A nanobody against Shewanella ThiS, substitution by substitution

The starting design is a 124-residue nanobody that lays its CDR2 and part of its framework across the strands of the sulfur carrier protein ThiS from Shewanella, with CDR3 reaching a neighbouring loop. The structures and binding outcomes here are all computed, with no affinity measurements behind them.

Target: MINIFINDEIEQVELETCLYNVLEAYASKKGIKLAAIAVAVNGSVVPRATWQQTQCQANDKLELFSVVAGG

Starting nanobody: QVQLVESGGGLVQPGGSLRLSCAASGFTSSNYVEGWFRQDPGKEREFVAALWTAKDSTAYADSVKGRFTISRDNAKNTLYLQMNNPKPEDTAVYYCARRPLDRSGGTYGGKMYWGQGTQVTVSS

Numbering is sequential along each chain, with no antibody scheme. The target's Phe65 is the hub, surrounded by the binder's Val33, Phe37, Phe47, Ala50, Trp52, Ala97 and Met112. In CDR2, Lys55 and Ser57 hydrogen-bond to the target loop from Asn42 to Val45. In CDR3, Arg99, Leu101 and Arg103 meet the target's Asn7, Glu63 and Asp8, respectively. Each variant is built on and compared with the template, meaning the best design so far.

1. With Leu101 to Ser, Arg103 to Thr and Gly110 to Val, all in CDR3, the predicted strength of binding shrinks. Ser101 only grazes the target's Glu63, where leucine rested, and Thr103 gives up the salt bridge to the target's Asp8. Position 110 stays off the interface. The binder's Tyr108 moves against the target's Asn7 and Asp8, apparently without making up the loss.

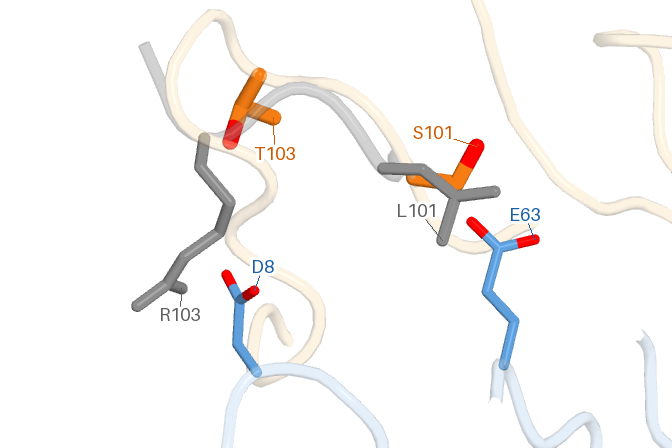
Arg103 to Thr and Leu101 to Ser near the target's Asp8 and Glu63, with old side chains gray, new ones orange and target residues blue. These views use one predicted model apiece and draw its polar contacts as dashes; only those that persist from model to model count as bonds in the text.

2. For the Thr58 to Tyr variant, we'd expect binding on par with the template's. Either side chain at this CDR2 position just brushes the target's Val45, so the ring seems to find nothing useful to do. The template stays.

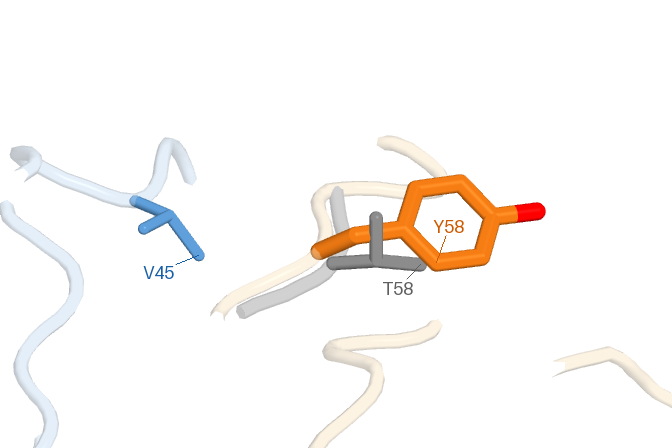
Thr58 to Tyr beside the target's Val45.

3. Next come Ser57 to Ala and Arg99 to Gln, and honestly, the modelled mutant looks like a step backward. Alanine lacks the hydroxyl that can bond to the backbone of the target's Val45, and glutamine shortens the side chain that lay against the target's Asn7. The variant has no reliable pose, and either change could be responsible.

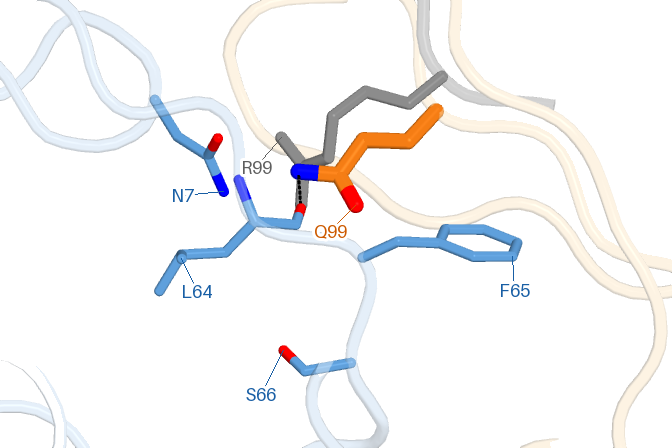
Arg99 to Gln with the target's Asn7, Leu64, Phe65 and Ser66.

4. With Trp52 to Arg and Leu101 to Tyr, the binder is predicted to lose a lot of affinity. Its placement becomes uncertain. Trp52 covered the target's Ala38, Val39, Ala40, Val45, Glu63 and Phe65, a mostly greasy patch where a flexible, charged arginine is probably a poor stand-in. The tyrosine's own effect can't be separated out.

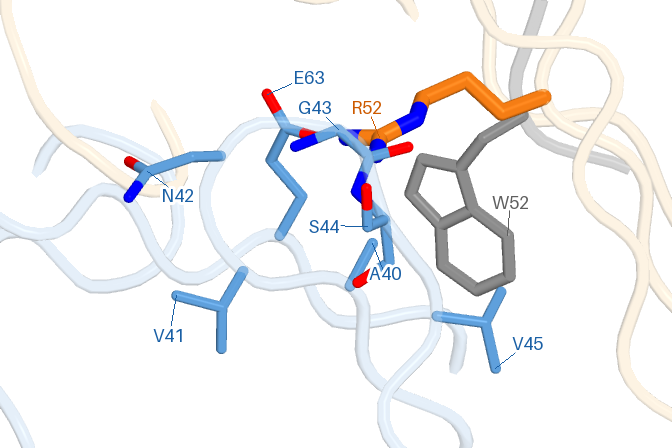
Trp52 to Arg, laid onto the template's pose, near the target's Ala40, Val45 and Glu63.

5. For Lys55 to Phe together with Ala59 to Pro, the computed strength of binding drops. Lys55 hydrogen-bonded to the target's Ser44 and the backbone of Asn42, which a phenyl ring cannot do. Ala59 sat against the target's Val45, and proline there may distort the binder's strand. No convincing pose emerges to tell these ideas apart.

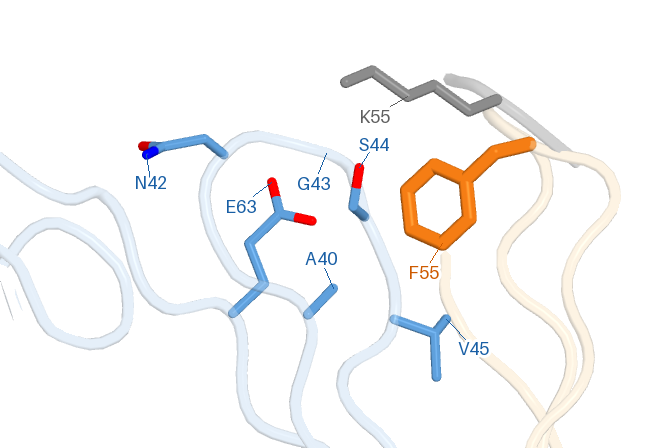
Lys55 to Phe beside the target's Asn42, Gly43 and Ser44.

6. With Lys55 to Gly and Gly109 to Ser, we'd expect weaker binding than the template's. Gly55 lets go of the target loop, and the disturbance spreads: the binder's Ser57 loses the target's Ser44 and its bond to Val45, while Trp52 comes off the target's Glu63. Ser109, in CDR3, only skims the target's Asp8.

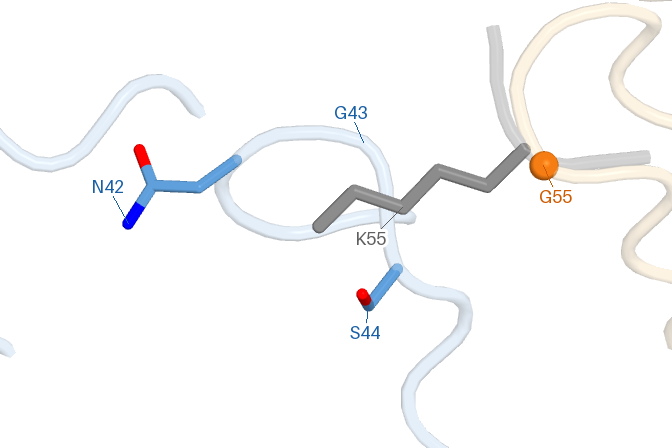
Lys55 to Gly by the target's Asn42, Gly43 and Ser44.

7. The variant with Gly35 to Asn and Ser57 to Asp looks, in the prediction, like a big step backward. It has no dependable pose. Gly35, in CDR1, lies just within reach of the target's Phe65, so a polar side chain may crowd that hydrophobic site. Asp57 would put a charge that cannot donate a hydrogen bond where serine met the backbone of the target's Val45.

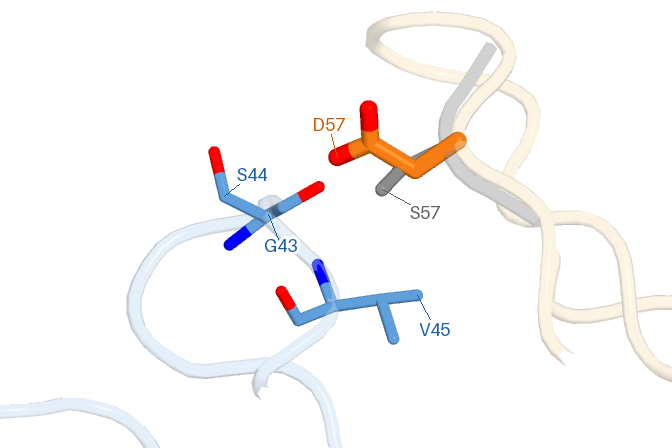
Ser57 to Asp, laid onto the template's pose, with the target's Gly43, Ser44 and Val45.

8. With Lys55 to Gly alone, the binder loses predicted affinity. This time the pose is unclear too. So the Gly109 substitution wasn't needed for the earlier decline, and the likely cause is removing the lysine's hold on the target's Asn42, Gly43 and Ser44.

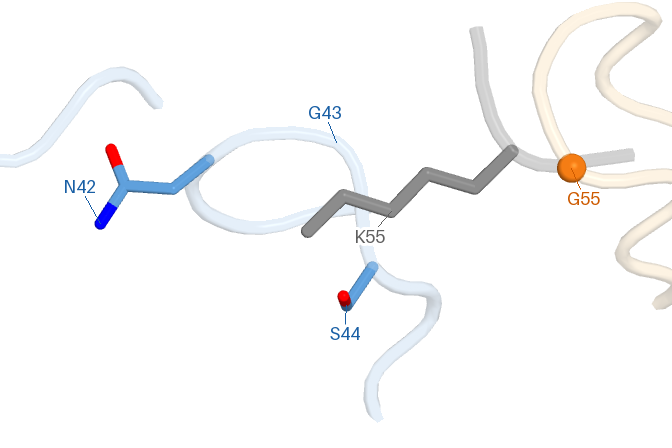
Lys55 to Gly as a single substitution, with the target's Asn42, Gly43 and Ser44.

9. For the Trp52 to Leu variant, the predicted strength of binding falls sharply. The model can no longer place the binder with confidence. Leucine is still hydrophobic, which suggests that size and shape matter: it takes something like the broad indole to span the target from Val45 to Phe65.

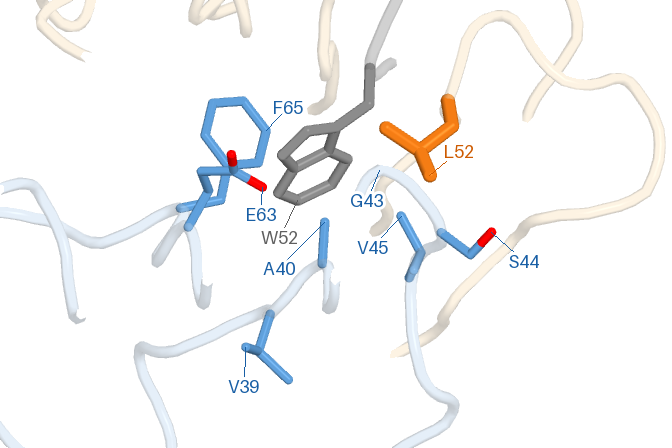
Trp52 to Leu among the target's Val39, Ala40, Val45, Glu63 and Phe65.

10. For Glu34 to Ile, we'd expect stronger binding than the template's. The contacts don't explain it, since both residues have only a glancing touch on the target's Phe65. This CDR1 position usually points into a nanobody's core, so isoleucine may support the binding face better than a buried charge does. Ile34 is carried forward.

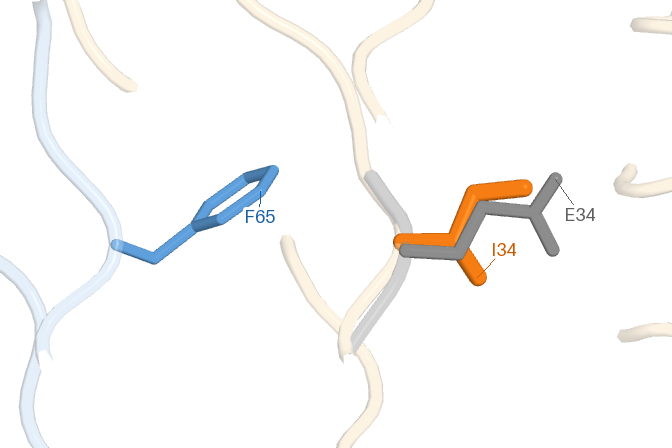
Glu34 to Ile near the target's Phe65.

11. Take Ser57 to Asp with Arg99 to Gly, and the modelled mutant looks far worse. In the current template, Arg99 hydrogen-bonds to the target's Asn7 and the backbone of Leu64. Glycine removes that side chain while aspartate replaces the hydroxyl facing the target's Val45, and no trustworthy pose remains. Both Asp57 variants fare badly, though each has a second suspect.

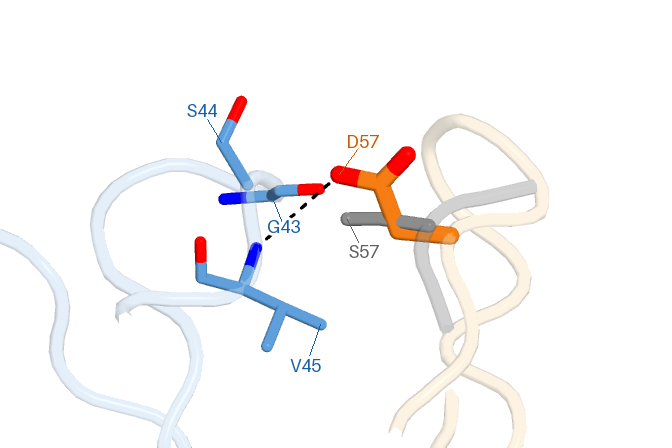
Ser57 to Asp next to the target's Gly43, Ser44 and Val45.

12. With Gly35 to Leu and Arg103 to Lys, the binder is expected to lose much of its affinity. The pose is again unresolved. Arg103 has no lasting target contact in this template and lysine keeps its charge, so suspicion falls on Leu35. There may simply be no room for a side chain, polar or greasy, beside the target's Phe65.

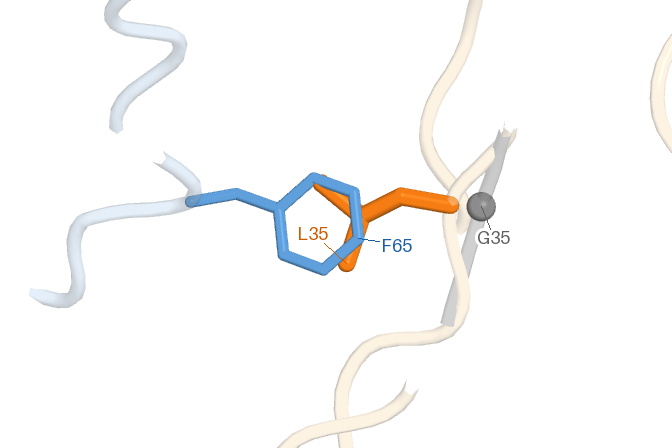
Gly35 to Leu, laid onto the template's pose, by the target's Phe65.

13. For Leu101 to Phe, Asp102 to Arg and Tyr108 to Lys, the predicted strength of binding grows. Leucine reached only the target's Glu63, whereas the phenyl ring also covers Asn7 and Asp8. Arg102 gains a hydrogen bond from its backbone to the target's Asp8, and the added positive charge plausibly suits this acidic patch. Position 108 makes no persistent contact either way, and the binder's Lys55 drops its bond to the target's Ser44. All three substitutions enter the template.

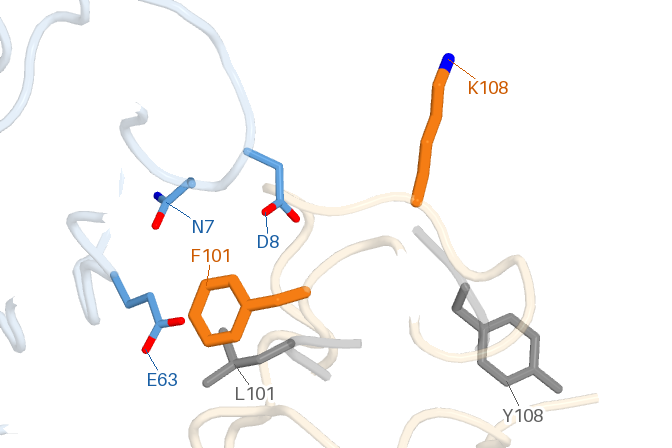
Leu101 to Phe and Tyr108 to Lys, with the target's Asn7, Asp8 and Glu63.

14. With Thr53 to Ser and Thr107 to Gly, we'd expect binding to be stronger than the template's. Position 53, in CDR2, stays clear of the target, but CDR3 settles in. Gly107 and Gly106 now form backbone-to-backbone hydrogen bonds with the target's Asp8, while the backbones of Arg102 and Gly109 bond to the target's Lys61 and Glu9, respectively. Glycine's flexibility may allow this closer fit, though the two substitutions aren't tested separately. Both are kept.

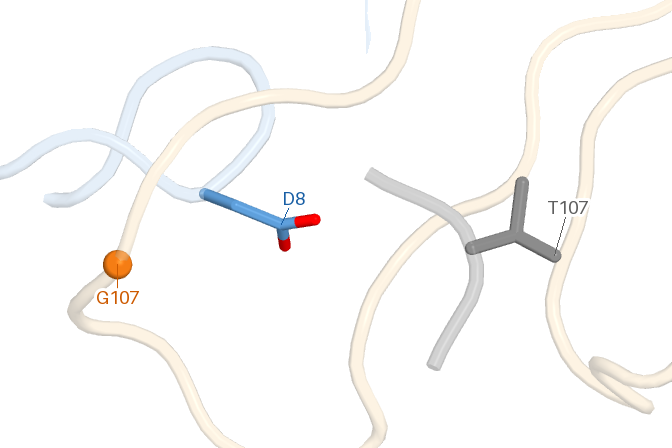
Thr107 to Gly at the target's Asp8, with the old binder laid onto the new pose.

15. Now Phe101 to Leu on its own, and honestly, the prediction looks like a major setback. Leucine keeps the target's Glu63 but leaves Asn7 and Asp8. The binder's Asn31 and Trp52 also lose hydrogen bonds to the target's Glu63, and restoring the bond from Lys55 to the target's Ser44 doesn't compensate. This isolates Phe101 as important in this template, probably because its ring bridges the target's loop and strand.

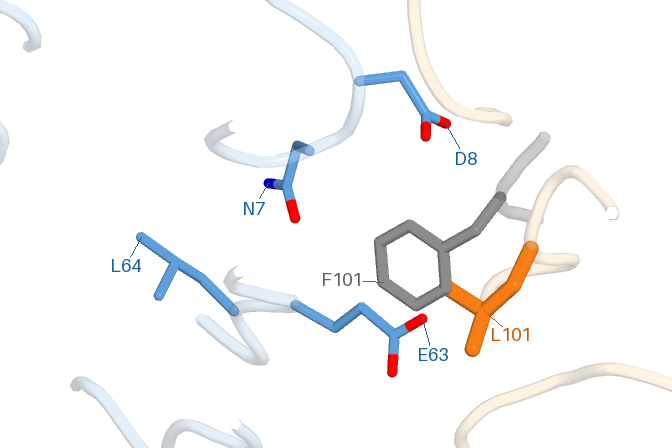
Phe101 to Leu with the target's Asn7, Asp8, Glu63 and Leu64.

16. With Gly35 to Asp, Phe101 to Leu and Gly106 to Glu, the binder's computed affinity drops steeply. There is no credible pose to inspect. Leu101 is already costly alone, so we learn little about the others. Still, Asp35 would put a charge by the target's Phe65, and Glu106 would bring an acid up to the target's Asp8.

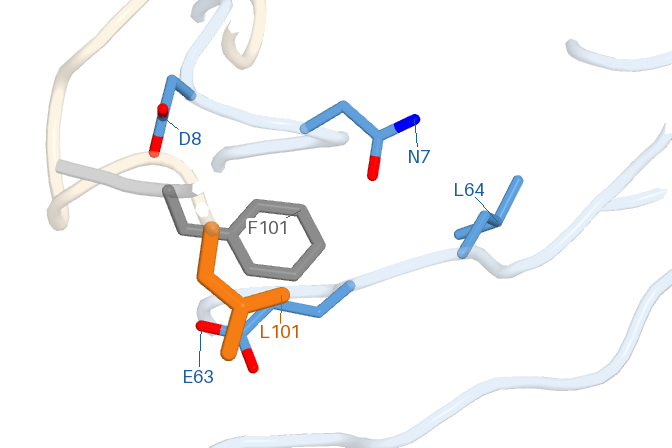
Phe101 to Leu, laid onto the template's pose, near the target's Asn7, Asp8 and Glu63.

17. For Trp52 to Arg, Arg102 to His and Gly105 to Ala, the expected strength of binding shrinks greatly. The binder finds no well-defined placement. Arg102 lay along the target's Asp8, and Gly105 skirted its Phe5, Asp8 and Lys61, so either change may contribute. The likeliest cause is losing the tryptophan, with its broad contact and its hydrogen bond to the backbone of the target's Glu63.

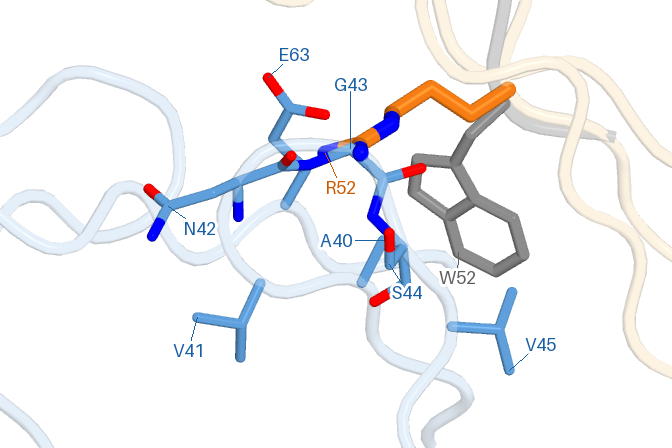
Trp52 to Arg, laid onto the template's pose, beside the target's Ala40, Val45 and Glu63.

18. With Arg103 to His and Ser104 to Pro, we'd expect binding to match the template's. Pro104 nestles against the target's Phe5 and Lys61, His103 grazes its Asp8, and the binder's Gly105 and Gly109 gain backbone bonds to the target's Asp8 and Asn7, respectively. However, Phe101 and Arg102 no longer lean on the target's Asp8, and Arg102 loses its bond to the target's Lys61. The trades seem to cancel, and the template stays.

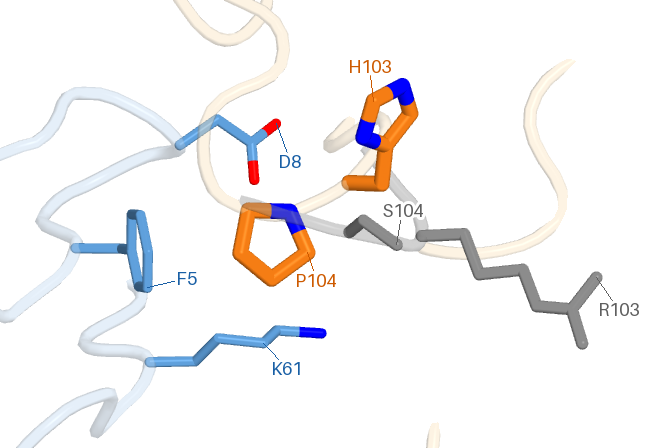
Ser104 to Pro and Arg103 to His with the target's Phe5, Asp8 and Lys61.

The best design overall is variant 14, carrying Ile34, Ser53, Phe101, Arg102, Gly107 and Lys108. It has a confidently modelled interface and is predicted to bind far better than the start.

Final nanobody: QVQLVESGGGLVQPGGSLRLSCAASGFTSSNYVIGWFRQDPGKEREFVAALWSAKDSTAYADSVKGRFTISRDNAKNTLYLQMNNPKPEDTAVYYCARRPFRRSGGGKGGKMYWGQGTQVTVSS

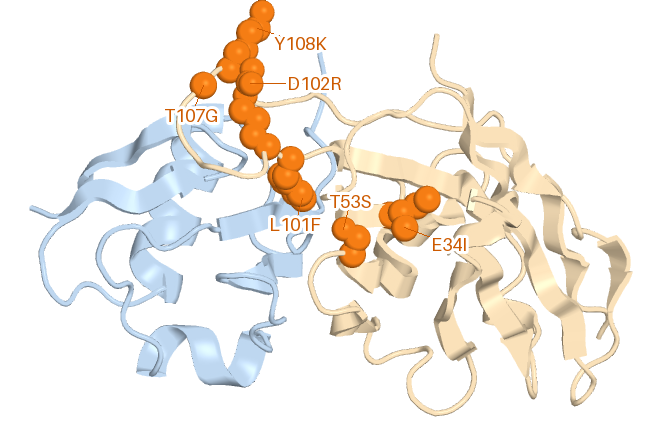
The final complex, with the target pale blue, the binder pale orange and side chains that differ from the start as orange spheres.

So what does ThiS want? The predictions favor a hydrophobic cradle for the target's Phe65, with the binder's Trp52 spanning the adjacent patch and Ile34 probably supporting from behind. They favor hydrogen-bond donors toward the target loop from Asn42 to Val45, supplied by Lys55 and Ser57. In CDR3, they favor an aromatic ring at 101 across the target's Asn7, Asp8 and Glu63, along with Arg99, Arg102 and a glycine-rich stretch whose backbone meets the target's Asp8 and Glu9. Binder positions 58, 103 and 104 tolerate some change.

The clearest things to avoid, by these predictions, are shrinking the binder's Trp52 or Phe101 and stripping away Lys55. Side chains at 35, aspartate at 57 and replacements for Arg99 also look unfavorable, although that evidence comes only from combined substitutions.